# Side-chain swaps in an antibody against the ATP synthase epsilon chain

The surface this antibody Fv covers is mostly helical, with leucines and isoleucines set among lysines, arginines and glutamates, and it runs out to the target's C-terminus. The target is the ATP synthase epsilon chain from the Terrabacteria group.

Target: MAKIHCRIITPQKLYREFDSDILTIETTEGQRGILPNHMPLVASLVIGKLSSVLDGEREEYAITGGLFYFRENKAEILVDAIESKEEIDLARAEQAKNRAEERIQHKREDIDLRRAEVALKKALNRIRVSKL

Starting Fv: VH: QVQLQQSGAELMKPGASVKISCKATGYIFTLSAIEWVKQRPGHGLEWIGEINLVFDSIHYNEKFKGKATFTADKSSNTAYMQLSSLTSEDSAVYYCARLGLFSLFASGYWGQGTSVTVSS VL: DIKMTQSPSSMYASLGERVTITCKASQDISGWLNWFQQKPGKSPKTLIYRADNLDDGVPSRFSGSGSGQDYSLTISSLEYEDMGIYYCLQNYGDLYTFGSGTKLEIK

Predicted starting complex, target first:
Amino acid sequence: MAKIHCRIITPQKLYREFDSDILTIETTEGQRGILPNHMPLVASLVIGKLSSVLDGEREEYAITGGLFYFRENKAEILVDAIESKEEIDLARAEQAKNRAEERIQHKREDIDLRRAEVALKKALNRIRVSKL
Amino acid sequence: QVQLQQSGAELMKPGASVKISCKATGYIFTLSAIEWVKQRPGHGLEWIGEINLVFDSIHYNEKFKGKATFTADKSSNTAYMQLSSLTSEDSAVYYCARLGLFSLFASGYWGQGTSVTVSS
Amino acid sequence: DIKMTQSPSSMYASLGERVTITCKASQDISGWLNWFQQKPGKSPKTLIYRADNLDDGVPSRFSGSGSGQDYSLTISSLEYEDMGIYYCLQNYGDLYTFGSGTKLEIK
Repeated sequence: MAKIHCRIITPQKLYREFDSDILTIETTEGQRGILPNHMPLVASLVIGKLSSVLDGEREEYAITGGLFYFRENKAEILVDAIESKEEIDLARAEQAKNRAEERIQHKREDIDLRRAEVALKKALNRIRVSKL
Repeated sequence: QVQLQQSGAELMKPGASVKISCKATGYIFTLSAIEWVKQRPGHGLEWIGEINLVFDSIHYNEKFKGKATFTADKSSNTAYMQLSSLTSEDSAVYYCARLGLFSLFASGYWGQGTSVTVSS
Repeated sequence: DIKMTQSPSSMYASLGERVTITCKASQDISGWLNWFQQKPGKSPKTLIYRADNLDDGVPSRFSGSGSGQDYSLTISSLEYEDMGIYYCLQNYGDLYTFGSGTKLEIK
């Protein structure tokens, strides 16, 4: 009956605006399910997935981190990058995976290794969402 | 060179529990996932489930929920599967494997298998 | 719970013969289909991942094809070392399923 009103925003644009029965987010403190009338919440999002269910229909998104604001049945979702399952180019995600794996094999500095591991996790996240 | 080394054969009594280890070498363990697979004579291969260390998730085949439990020790690069309340139906060879796109260096690799025999 | 129907369950073939093994999924799995070979007394070995990608070190006589629900493994010219049991695996979504296996013997 009650719905969550969702806005997903990137630095470039309003990506999508939609209603949802349930949001599932992956935060720095773990996975959280958000239902209508949930208490106000601010959370940091990790490299992970965002799931939305509306009238039994599930949508899956790969995100690269960001911030989640919830208040009065409105969710503001601020992400650095996002792709839906349908938008993910699997071949490009695999190329990003392979490139990150190569950088890890040929590591030179701790900072370079950490950046390569983040890149790998971003690519793997896109790949897992594409196959859901 | 990727290698998955499993613990040795186990002879168990009904009702006991057994813990099978799978030690990974040759790649970054915490950026991967481990699959567990059962093979009984005459039954082929059966997927038990996956522990994903990239996203800290675990998925079980419904048939094995309550039977199998997956854990991992990141400091020793070792994944574990515990089988509880053993019966003769649990007598099989069990494999750990890297299957699919979560592998860093190869598309797939299998451990050597661990034979579990439950006698009564 | 995606079901995999693998056929045939067993077959005999001659050296040099073209061999085809099939797997059908109960739903569209979008190419998330893999092929494995298991020789007697050994662990399975990956042959093909994601429908048509040959794993490292696998002879080029092996190939995979298919899309949607229907997938095939082909051996273009059978060799003695190809005897064994072949399995497909769908890894679509979070729950994976093996085919029942195909035993390949040389007559």

All structures and binding effects here come from computational prediction, not measurement. H: and L: mark the antibody's heavy and light chains, numbered sequentially, and unprefixed residues belong to the target. Each variant is built on and compared with the reference, the best design so far.

## H:Phe55Gln/H:Phe105His/L:Trp32Ile

The predicted annotation for this triple swap is strongly affinity-reducing. In the reference, H:Phe55 in CDR-H2 lies against Lys121, Leu124, Asn125 and Arg128, while L:Trp32 in CDR-L1 rests on Leu90 and Lys131. H:Phe105 only grazes Glu101 and Gln105. The variant cannot be placed reliably on the target. Losing two well-packed aromatics is a plausible cause, though the swaps cannot be separated.

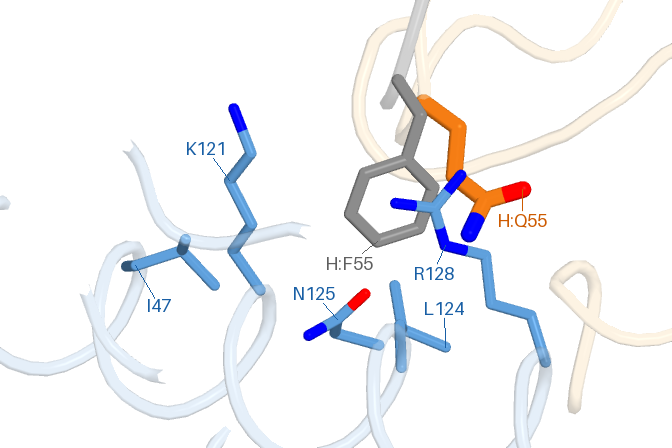
H:Phe55Gln overlaid on the reference pose near Lys121, Leu124, Asn125 and Arg128, with the old side chain gray, the new one orange and target residues blue. These views use one predicted model apiece and draw its polar contacts as dashes; the text goes by what most predictions agree on, which may be fewer bonds.

## H:Phe105Leu

This variant's predicted binding roughly parallels the reference, which stays in place. The phenylalanine in CDR-H3 hardly reaches Glu101 and Gln105, and leucine finds no consistent partner, so the ring appears dispensable.

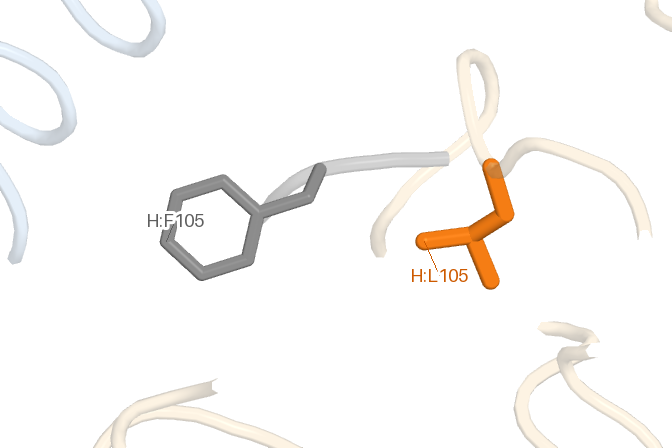
H:Phe105Leu, with the old binder overlaid on the new pose and no target residue near enough to draw.

## H:Leu101Gln/L:Trp32Lys/L:Gly93Trp

Carrying these swaps, the antibody is predicted to bind far more weakly. In the reference, H:Leu101 touches Ile127, L:Trp32 covers Leu90 and Lys131, and L:Gly93 in CDR-L3 hydrogen-bonds to Lys131 through its backbone. No dependable pose emerges for the variant. It trades a greasy contact for a polar group and puts both positive charge and bulk beside Lys131, any of which could hurt.

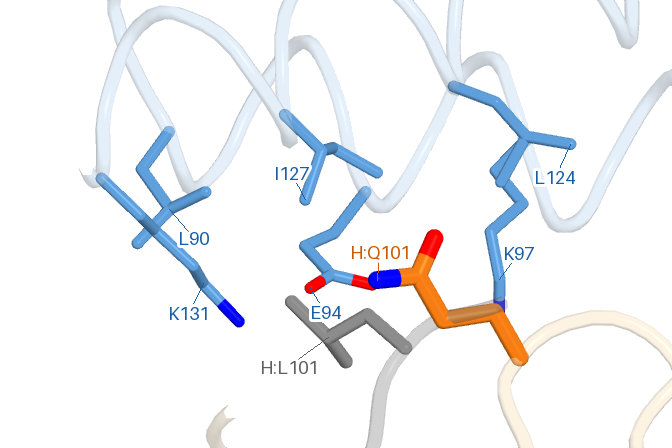
H:Leu101Gln, with Leu90, Glu94, Lys97, Leu124, Ile127 and Lys131.

## H:Leu31Glu

The model marks this swap as sharply affinity-reducing. H:Leu31 in CDR-H1 sits against Glu117 and Leu120, whereas the glutamate version yields no trustworthy complex. A carboxylate here would probably be repelled by Glu117 and lose hydration against Leu120.

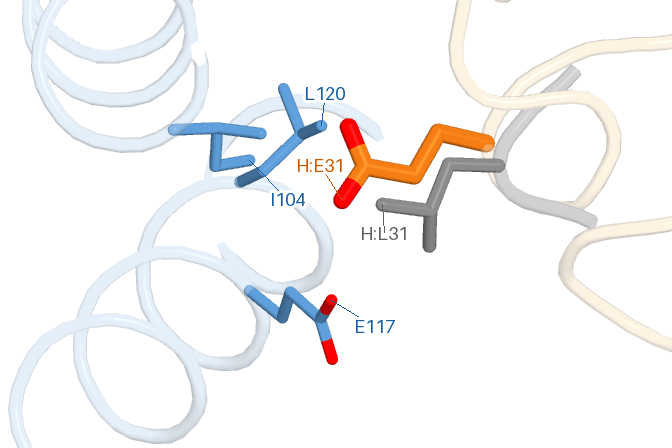
H:Leu31Glu overlaid on the reference pose, with Ile104, Glu117 and Leu120.

## H:Leu104Val/H:Phe105Leu/L:Tyr92His

In predicted binding, this variant outperforms the reference and replaces it. H:104 has no persistent contact before or after, and H:105 gives up its marginal ones. L:Tyr92 only brushes Lys85, Lys131 and Leu132, but histidine there hydrogen-bonds to the Lys131 backbone.

That bond is a tempting explanation, particularly as H:Phe105Leu alone changes little. Still, nothing isolates the histidine, and all three swaps go forward.

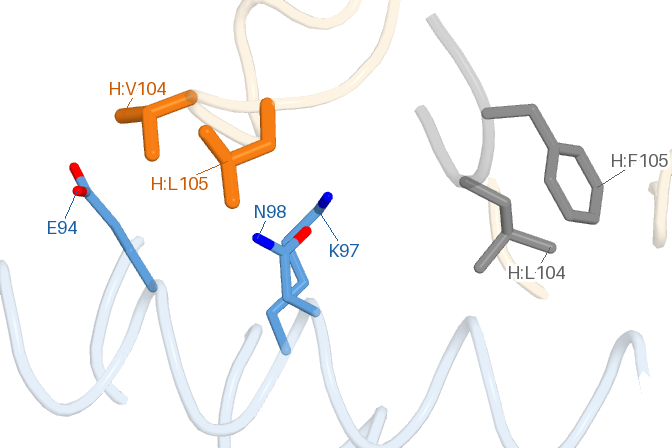
H:Phe105Leu and H:Leu104Val near Glu94, Lys97 and Asn98, with the old binder overlaid on the new pose.

## L:Asp94Glu

With this swap, the modelled interaction is stronger, making this the new reference. Aspartate in CDR-L3 already forms a salt bridge with Lys49, on a target strand. Glutamate keeps the bridge and also packs against the terminal Leu132, presumably thanks to its extra methylene. The gain comes despite H:Phe102 losing a contact with Arg128.

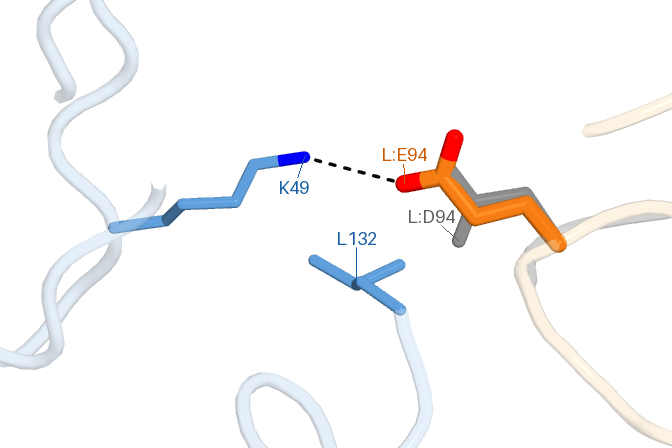
L:Asp94Glu, with Lys49 and Leu132.

## H:Phe55Asn

The computed verdict is strongly affinity-reducing. Phenylalanine spans Lys121, Leu124, Asn125 and Arg128, while asparagine merely skims Glu26 and Arg128. Neighbouring H:Val54 also loses its backbone hydrogen bond to Lys121 and its packing on Leu124, and a new salt bridge from L:Glu94 to Arg128 does not compensate. The ring seems to hold this part of CDR-H2 against the helix.

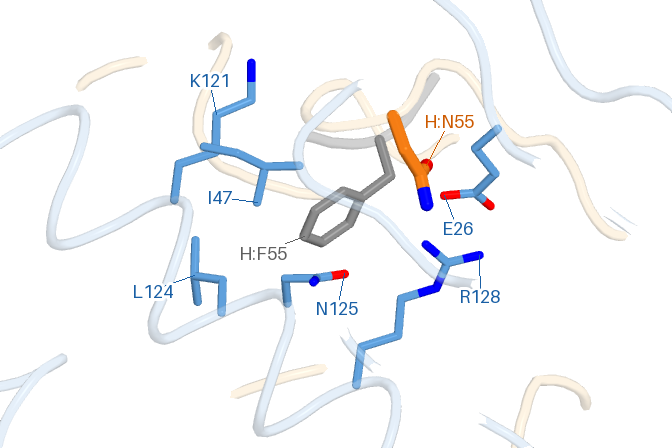
H:Phe55Asn, with Glu26, Lys121, Leu124, Asn125 and Arg128.

## H:Val54Arg/H:Phe55His

This variant's predicted binding falls far below the reference. The original pair covers the helix from Lys121 to Arg128, and without it no convincing pose is found. Arginine would bring positive charge next to Lys121, and histidine is smaller and more polar than phenylalanine. Either or both could be responsible.

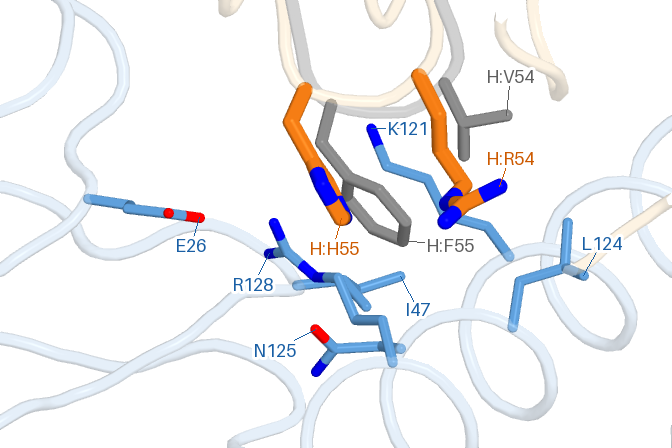
H:Phe55His and H:Val54Arg overlaid on the reference pose, with Lys121, Leu124, Asn125 and Arg128.

## H:Val54Leu

Carrying leucine here, the antibody is expected to bind more weakly. Like valine, leucine packs against Lys121 and Leu124, but the backbone hydrogen bond to Lys121 disappears, as does the contact between L:Arg50 and Leu90. The longer side chain may nudge the antibody out of its fit.

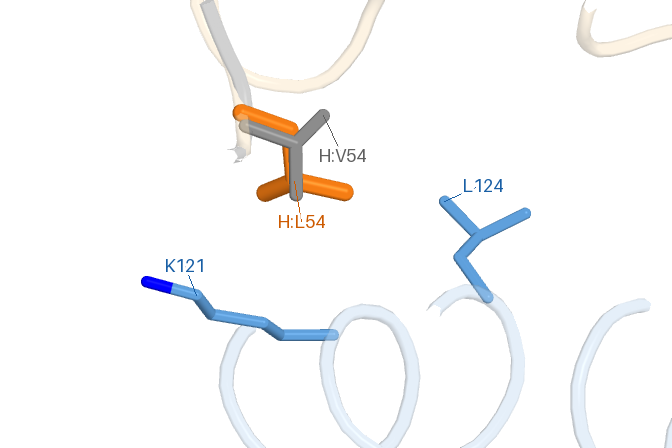
H:Val54Leu, with Lys121 and Leu124.

## H:Phe55Thr

This swap is predicted to be heavily affinity-reducing. Threonine reaches Glu26 and Arg128 but abandons Lys121, Leu124 and Asn125. As with asparagine, H:Val54 loses its Lys121 hydrogen bond and Leu124 contact. H:Ile28 picks up Glu117 and the H:Gly100 backbone bonds to Lys131, yet these apparently cannot replace a broad hydrophobic face.

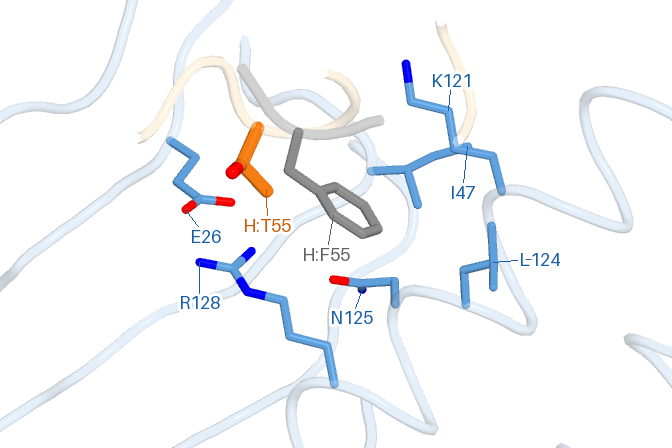
H:Phe55Thr, with Glu26, Lys121, Leu124, Asn125 and Arg128.

## H:Leu31Ile/H:Gly100Glu

This variant outperforms the reference in predicted binding and takes its place. Isoleucine keeps the Leu120 contact but drops Glu117. H:Gly100 in CDR-H3 has no regular partner, and its replacement sits near Glu101, a like-charge pairing that would normally be unfavorable.

The swapped residues' own contacts therefore don't explain the gain. Elsewhere, the H:Leu101 backbone gains a hydrogen bond to Lys131 and H:Val104 packs on the target's Glu94, while H:Val54 loses its bond to Lys121. CDR-H3 may be settling differently, but neither swap can be credited alone.

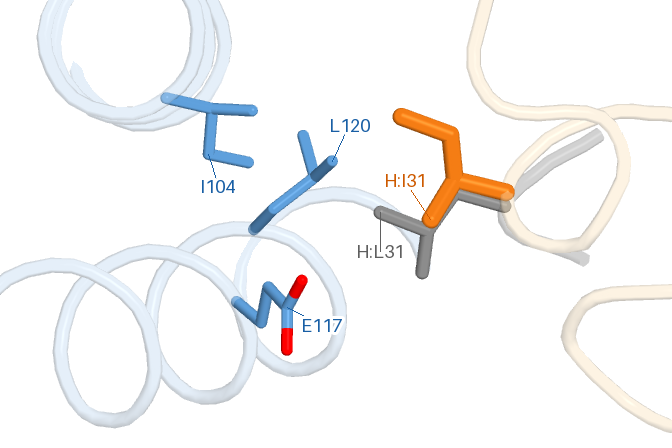
H:Leu31Ile, with Ile104, Glu117 and Leu120.

## H:Ile28Pro/H:Phe102Arg

With these swaps, the predicted interaction about matches the reference, so neither is kept. Proline, like isoleucine, only just reaches Ile104. H:102 exchanges packing on Leu124 for a backbone hydrogen bond to Lys97, and the pose moves.

H:Leu101 trades its Lys131 bond for packing on Ile127, and H:Val104 moves from the target's Glu94 to Asn98. Glu101 gains a hydrogen bond from H:Ser103 and is no longer close to H:Glu100. Gains and losses seem to cancel.

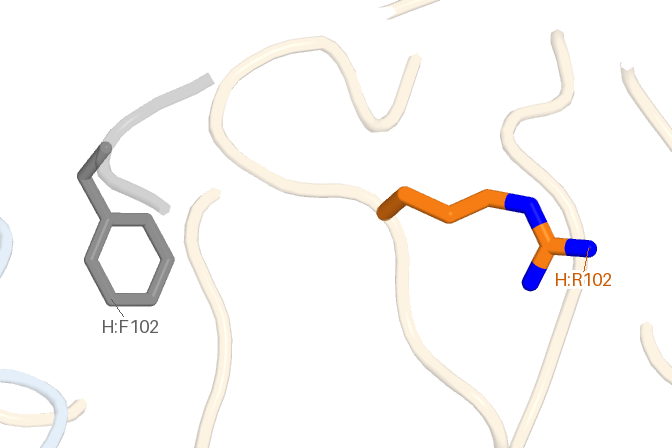
H:Phe102Arg, with the old binder overlaid on the new pose and no target residue within drawing range.

## L:Gly93Val

The prediction labels this swap severely affinity-reducing. Glycine's backbone hydrogen-bonds to Lys131, including a main-chain pairing, whereas valine makes no lasting contact. The pose shifts, and H:Leu101 also lets go of Lys131. H:Phe102 gains Lys97 and Ile127, and H:Val54 regains its Lys121 bond, without making up the loss.

Glycine probably permits a close approach or backbone shape that valine cannot, which also fits the earlier variant containing L:Gly93Trp.

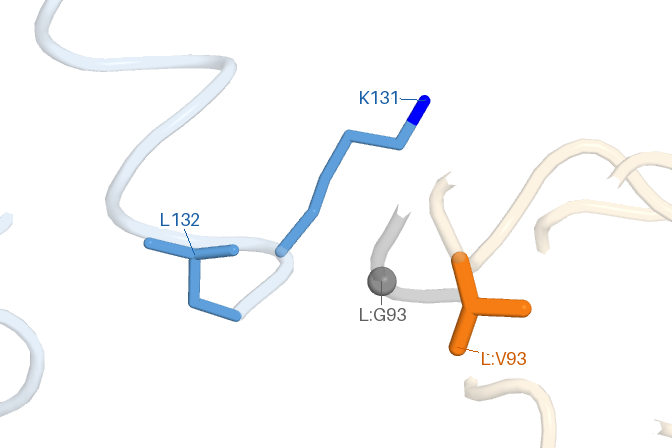
L:Gly93Val, with Lys131 and Leu132.

## H:Phe55Ile/H:Phe102Trp

This variant's modelled binding badly underperforms the reference. Tryptophan at H:102 keeps Leu124 and adds Lys97 and Ile127, but isoleucine at H:55 retains only Arg128. Given the single swaps at H:55, the missing ring is the likelier cause, suggesting that hydrophobicity alone is insufficient. Tryptophan's own effect remains unknown.

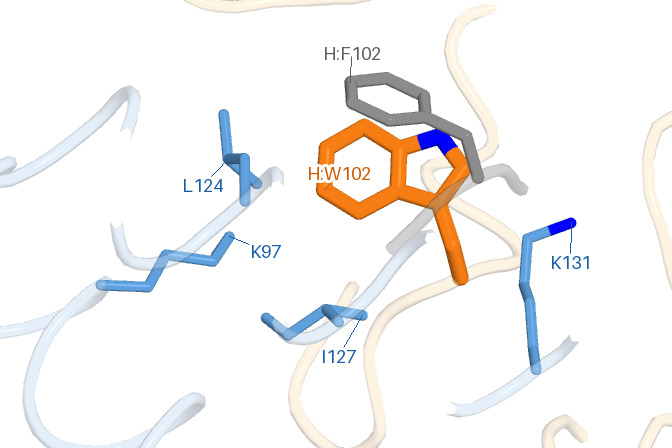
H:Phe102Trp, with Lys97, Leu124, Ile127 and Lys131.

## What this target wants from a binder

The best design overall carries H:Leu31Ile/H:Gly100Glu/H:Leu104Val/H:Phe105Leu/L:Tyr92His/L:Asp94Glu. It has a confidently modelled interface and is predicted to bind far better than the starting Fv.

Final Fv: VH: QVQLQQSGAELMKPGASVKISCKATGYIFTISAIEWVKQRPGHGLEWIGEINLVFDSIHYNEKFKGKATFTADKSSNTAYMQLSSLTSEDSAVYYCARLELFSVLASGYWGQGTSVTVSS VL: DIKMTQSPSSMYASLGERVTITCKASQDISGWLNWFQQKPGKSPKTLIYRADNLDDGVPSRFSGSGSGQDYSLTISSLEYEDMGIYYCLQNHGELYTFGSGTKLEIK

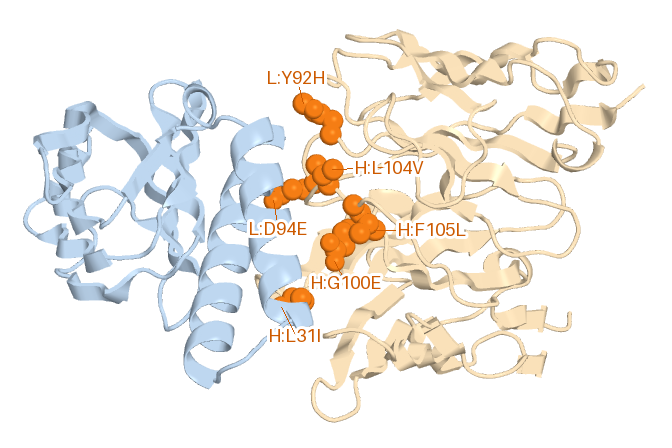
The final complex, with the target pale blue, the antibody pale orange and side chains that differ from the start as orange spheres.

Along the helix from Leu120 to Arg128, the predictions favor hydrophobic cover: phenylalanine at H:55, compact valine at H:54 and an aliphatic residue at H:31. At the C-terminus, they favor glycine at L:93, which joins L:Asn91, L:Tyr96 and the H:Leu101 backbone in hydrogen-bonding to Lys131, and glutamate at L:94 to reach both Lys49 and Leu132. L:Trp32 covers Leu90 and Lys131, and L:Arg50 pairs with the target's Glu94, though neither is tested alone.

H:105, and possibly H:28 and H:102, look more tolerant. The predictions argue against replacing the H:55 ring, enlarging H:54 or L:93, and putting an acid at H:31.